Q: What are the two sequences?

A: The target, a BLUF domain-containing protein from Alphaproteobacteria, is: MLYRMTIIAEASIPVGVGALNGELGRMLAYLMQRCVDRQITGALVLDSGHFLAVFEGEAESLDHIRSRFERLGRHSNMTVVEYAPIPRRDYHTWSVGSQSPESQPSQLIKKFQTIVPTAGEVRRQVCDLIALGTFAETPPLVGPPRRARA

The starting 91-residue minibinder is: GEVRATVRIAKGVSNAFVAVRTSYPEDLVDARATLYDAAGPAPALVKKYQSPKDDPENKSGIVQILFELIVAAPVSSDGEIELVLRFRDPS

Folding the sequences together gives this model.
Amino acid sequence: MLYRMTIIAEASIPVGVGALNGELGRMLAYLMQRCVDRQITGALVLDSGHFLAVFEGEAESLDHIRSRFERLGRHSNMTVVEYAPIPRRDYHTWSVGSQSPESQPSQLIKKFQTIVPTAGEVRRQVCDLIALGTFAETPPLVGPPRRARA
Amino acid sequence: GEVRATVRIAKGVSNAFVAVRTSYPEDLVDARATLYDAAGPAPALVKKYQSPKDDPENKSGIVQILFELIVAAPVSSDGEIELVLRFRDPS
Repeated sequence: MLYRMTIIAEASIPVGVGALNGELGRMLAYLMQRCVDRQITGALVLDSGHFLAVFEGEAESLDHIRSRFERLGRHSNMTVVEYAPIPRRDYHTWSVGSQSPESQPSQLIKKFQTIVPTAGEVRRQVCDLIALGTFAETPPLVGPPRRARA
Repeated sequence: GEVRATVRIAKGVSNAFVAVRTSYPEDLVDARATLYDAAGPAPALVKKYQSPKDDPENKSGIVQILFELIVAAPVSSDGEIELVLRFRDPS
């Protein structure tokens, strides 16, 4: 059965101006790898010092990703705003993106300081940030295909 | 061999991301990025982040590499960044 899990969490490591730090970059590369390996689609974006994420896949795989994200310890106040069955995927790839860290807090993040946003609000912000074109998609396998390399 | 990727970058933004997967991350010998906006071509800084190859959960041996492409100043117009990756040829 196919599920969607939507989360918002405060990033507990600094997201520097114009760059990911080494720990955050490695964490994101790791999570993207696990999502591809477990046939999880969706997106994770950084917005005003927060992670916003949508994951679609089988419940066991989503539970695994949730557990790994919690264990990585690079966040606080993680809130699952949606975890429900869905009839079909809305995302067919898995993407990571970031808004500039110099931006003022988005309206979503300003609201989150006082109230937990709805799943729809979080998903809308993820879509809006992806539309800016500042995200990475998981491309096809690249590099030399030869298995007998020395 | 070369692999090219392009990502959009919106006006006012200073970074973008591209991800690739490979079985042979050690063969990646160069990664260069060029911004194309209304001001013309300009170099962008490339930072590389890699998932652990020796992770016991990684049965395939395929790793994820995330590239962060950083421009010197927020772009003045909507544009694109082209990333060119060069892999060592087998000998």

Q: Where does the binder sit?

A: Its strands and loops meet the target's loop around L20, the helix carrying M32, Q33 and R34, and the proline-rich tail around V142. All structures here are predicted, and every effect on binding is a computed judgment of the modelled interface, not a measurement.

Q: What do the binder mutations V13Q and Q64I do?

A: They are expected to enhance affinity, and both enter the parent sequence. In a loop, Q13 rests against target T134, which valine only grazed. On strand 6, I64 keeps glutamine's contacts with target M32 and Q33. A nonpolar side chain may suit that methionine, but neither mutation is tested alone.

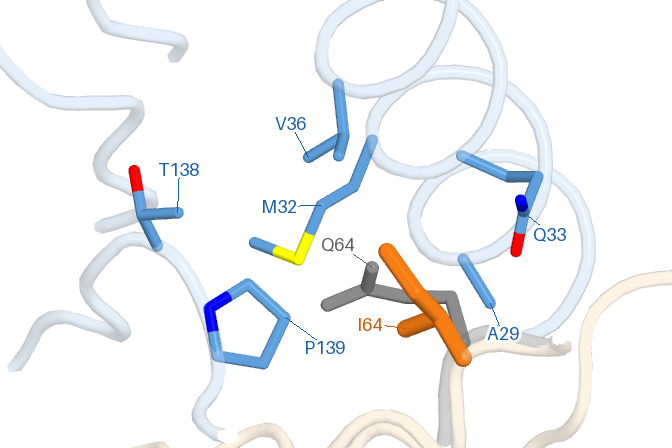
Q64I near target M32 and Q33, with the old side chain gray, the new one orange and target residues blue. Only one of the repeated predictions is pictured each time, with dashes for its possible hydrogen bonds; the text follows the consensus of the predictions, so the two can differ.

Q: What about S60W, E68T, P74R and P90Y?

A: Predicted affinity falls sharply, and no reliable pose emerges. In the parent, E68 on strand 6 hydrogen-bonds to target L20's backbone, which threonine may be too short to reach. Among the loop positions, P90 touches target P144, while S60 and P74 make little contact. The cause stays uncertain.

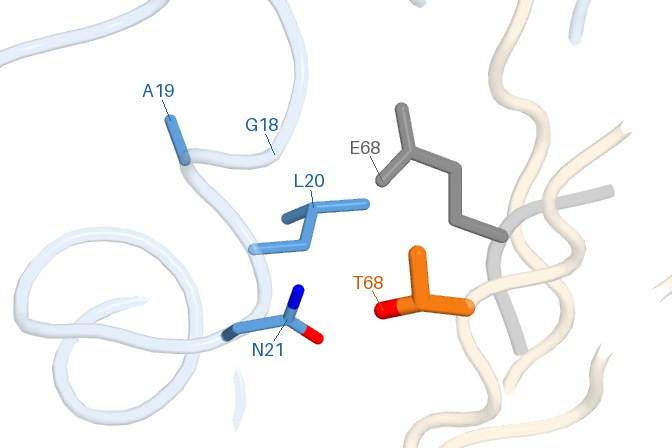
E68T beside target A19 and L20.

Q: And A10F, S14Y, F17M and N58L?

A: This variant is expected to reduce affinity greatly, and cannot be placed with confidence. Methionine removes the strand 2 ring that lies against target L20, F135 and A136. The other mutations put large hydrophobic groups in loops, including one facing target L132, so crowding is also possible.

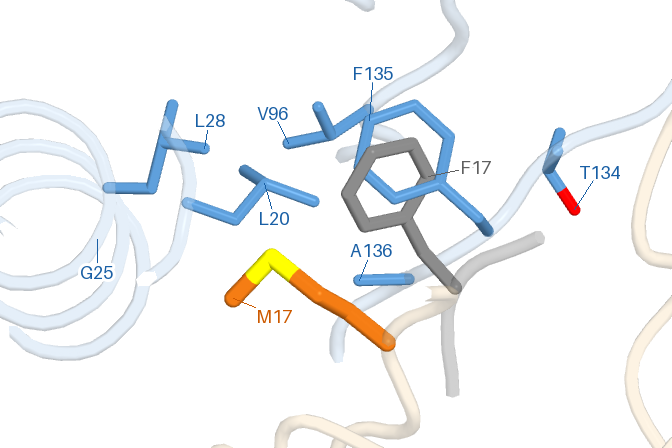
F17M among target L20, F135 and A136.

Q: How do Y49F and P74N fare?

A: The pair should enhance affinity, by prediction, and is carried forward. On strand 5, F49 covers target L20, N21, G22 and G25 as tyrosine did, suggesting the hydroxyl is dispensable. Loop residue 74 still only brushes target E102. Binder I64 gains target A29, but these contacts do not clearly explain the improvement.

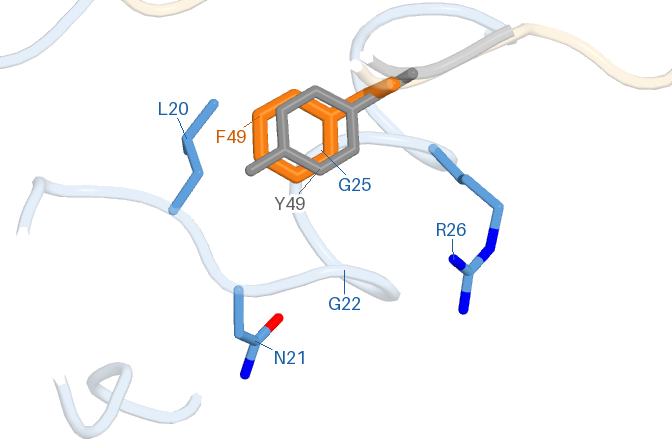
Y49F against target L20, N21, G22 and G25.

Q: What happens with V3I, A19Y, T22V and F49T?

A: A large drop in affinity is expected. Both I3 on strand 1 and V22 on strand 2 lose target V142, and valine has no hydroxyl for hydrogen bonding. T49 covers less than the ring did, giving up target N21 and G22. Y19, on strand 2, reaches target W94 but leaves P139.

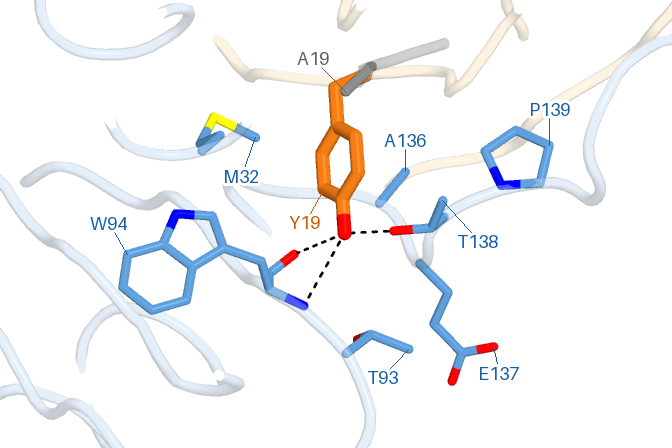
A19Y near target M32, W94 and P139.

Q: What of N15I with K59E?

A: They are expected to reduce affinity. On strand 2, I15 trades several glancing contacts for target V17, while loop residue 59 has no steady partner either way. Binder K47 loses its hydrogen bond to V17's backbone, which may contribute, as may the charge reversal.

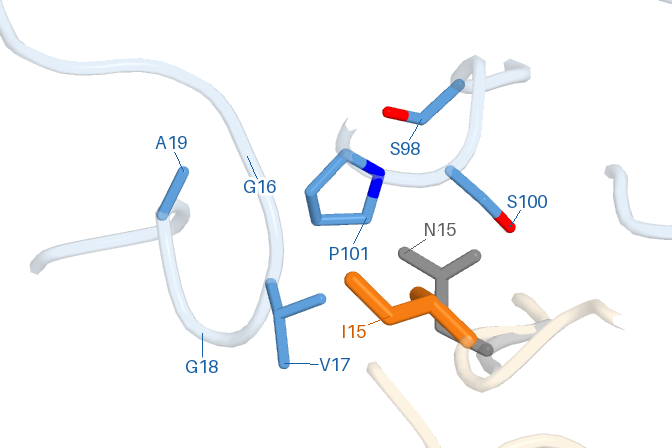
N15I near target V17, G18 and A19.

Q: And the loop mutations S14N and E26N?

A: Modelled affinity is much lower. S14 hydrogen-bonds to target S100 and E102, and asparagine keeps neither bond, perhaps because it fits that space poorly. Position 26 loses only a faint contact with target R146.

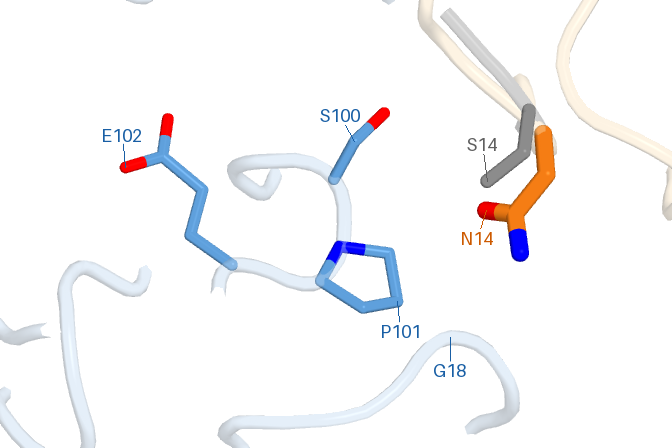
S14N near target S100 and E102.

Q: What follows from R8L, F17K, D55N and F87W?

A: They are expected to reduce affinity severely, leaving no dependable pose. K17 brings charge to the largely nonpolar patch around target L20 and A136, and loop residue N55 lacks the charge that paired with target R34. W87 enlarges a strand 7 ring facing target V142, while R8 on strand 1 has little contact to lose. Several could be responsible.

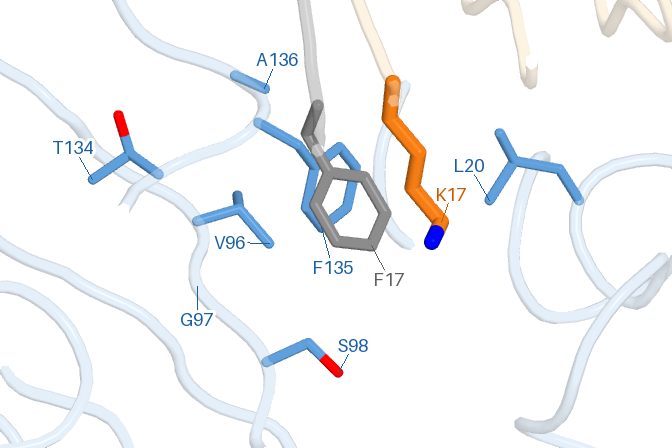
F17K among target L20, G97, S98 and A136.

Q: How about Q13D, A19Y, R21I and K47H?

A: The prediction is far weaker binding, with a shifted pose. On strand 2, R21 pairs backbone to backbone with target P140 and V142, and I21 loses that pairing. H47, on strand 5, forfeits lysine's hydrogen bonds to the backbone of target V17 and L20. D13 loses target S100, L132 and T134. Y19's new bonds to target E137 and T138 apparently cannot compensate.

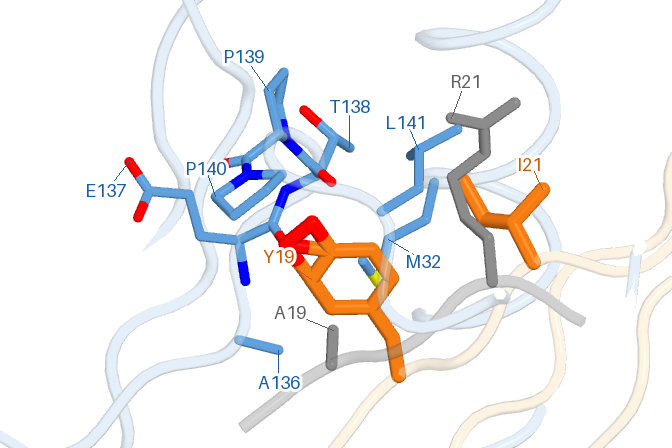
A19Y and R21I along target E137 to L141.

Q: What do N15Q, V20T, S23Q and E26D do?

A: Affinity is expected to fall steeply. On strand 2, polar T20 only grazes target V142, where valine made a hydrophobic contact. Loop residues 23 and 26 lose their faint contacts with the target's tail. Q15 gains a hydrogen bond to target S98, but binder K47 loses both of its bonds.

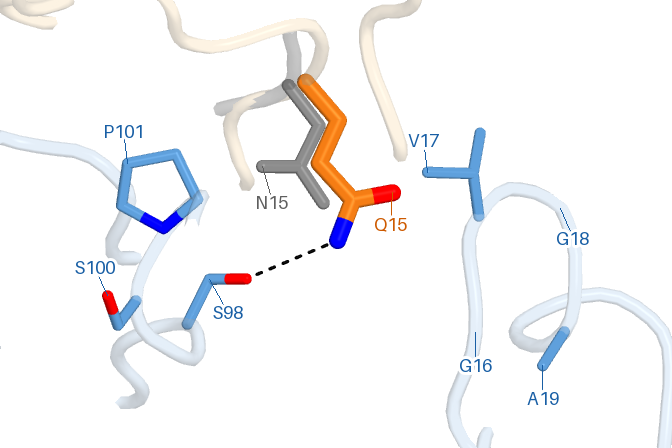
N15Q near target V17 and S98.

Q: And Q13R, E26R, D27L and F87Y?

A: These are expected to reduce affinity markedly. R13 gives up glutamine's hydrogen bond to target S100 and its contacts with L132 and T134. Y87 moves off target V142, and both it and loop residue L27 touch P144. R26 has no steady partner, though added positive charge may be unwelcome near the target's arginine-rich tip.

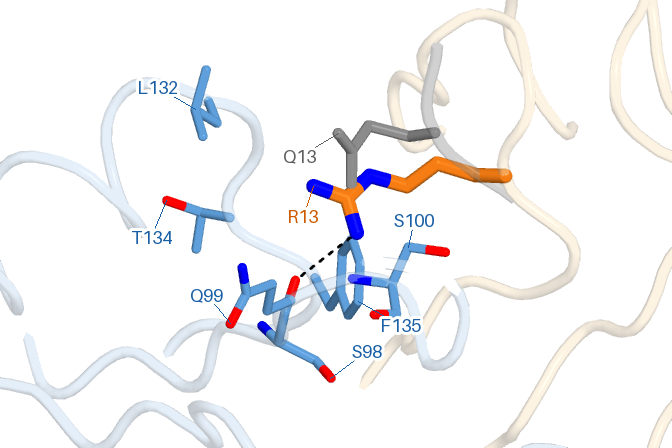
Q13R near target S100, L132 and T134.

Q: What about R8P with V20I?

A: The computed result is a large loss of affinity. I20 contacts target P139 instead of V142, and binder K47 again loses both hydrogen bonds. P8 touches target G133, but proline lacks a backbone NH and may distort strand 1.

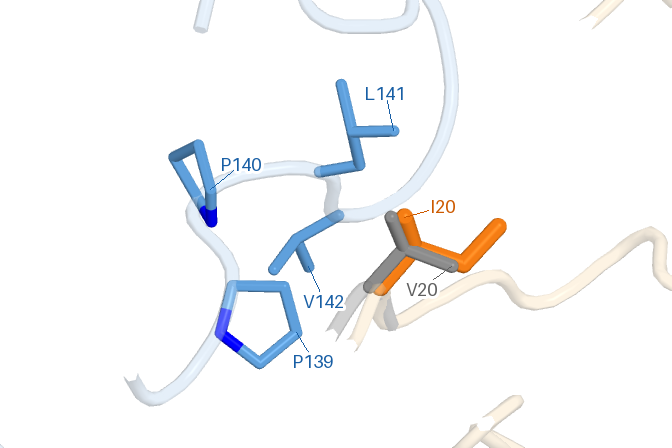
V20I near target P139 and V142.

Q: How do A10I and S23N compare with the parent?

A: Lower affinity is expected. Both sit in loops: I10 lies more firmly against target L132, while N23 loses a slight contact with target R146. Binder K47, I64 and E68 also lose contacts, suggesting that added bulk unsettles the wider fit.

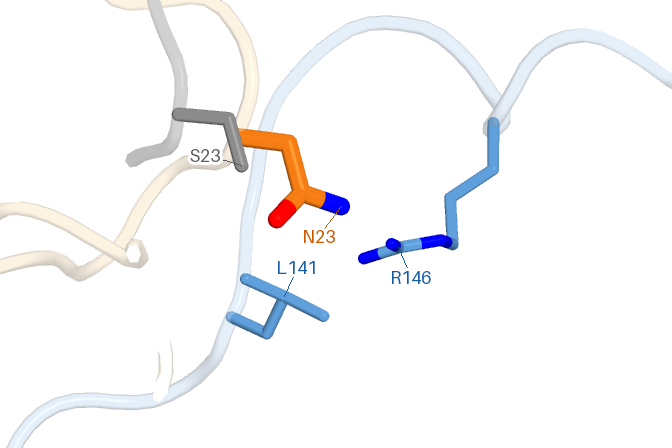
S23N near target L141 and R146.

Q: What happens with A5F, N15I, D37S and I62N?

A: Together they are expected to enhance affinity, and this variant becomes the parent sequence. On strand 1, F5 reaches target P140, a good partner for an aromatic ring. I15 now lies against target G18, A19 and P101. In the loops, N62 keeps the backbone bond to target Q33 but loses L141, and S37 makes no steady contact. N15I also appears in a variant predicted to be weaker, so its value may depend on the accompanying mutations.

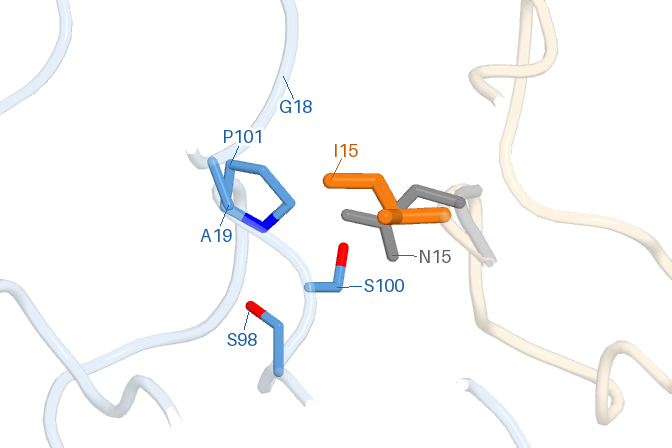
N15I beside target G18, A19 and P101.

Q: And T6R with V7T?

A: Predicted affinity is essentially unchanged, so the parent stays. On strand 1, position 6 has no steady target contact, and position 7 only skims target G133 and F135, before and after. Binder I15 loses target G18 and A19 without evident cost.

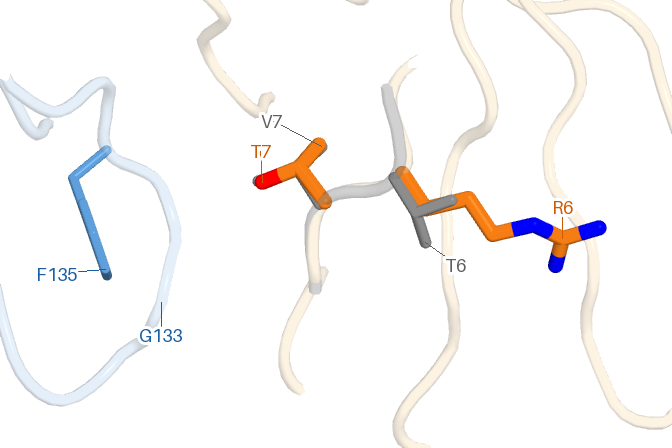
V7T and T6R, with target G133 and F135.

Q: Which design is best overall?

A: The one carrying A5F, V13Q, N15I, D37S, Y49F, I62N, Q64I and P74N. Its interface is confidently modelled, and it is predicted to bind far better than the start.

Its sequence is: GEVRFTVRIAKGQSIAFVAVRTSYPEDLVDARATLYSAAGPAPALVKKFQSPKDDPENKSGNVIILFELIVAANVSSDGEIELVLRFRDPS

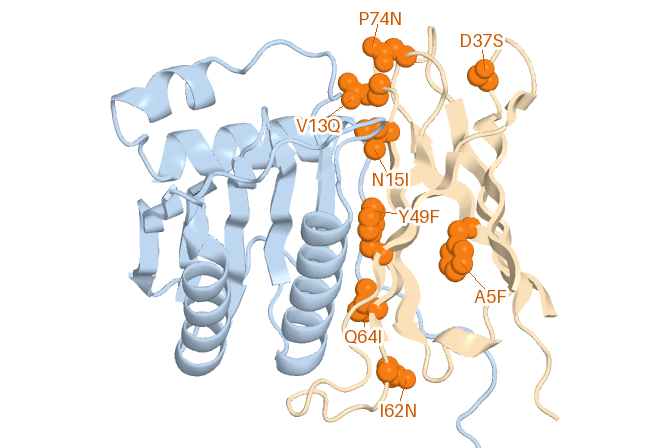
The final complex, with the target pale blue, the binder pale orange and side chains that differ from the start as orange spheres.

Q: What does this target want from a binder?

A: The predictions favor a strand that pairs with the target's tail, using binder V20, R21 and T22, with F5 against target P140 and F87 against V142. They favor aromatic rings at binder positions 17 and 49 around target L20, and K47 bonding to that loop's backbone. Along the helix, nonpolar I64 meets target M32, while acidic D55 and E57 pair with R34. Binder Q13 supplies a neutral polar contact with target S100.

They disfavor variants that replace F17 or V20, put charge at 13, bulk at 10 or 19, or proline in strand 1, or loosen K47's hydrogen bonds. Because the mutations come in groups, each of these preferences remains an inference.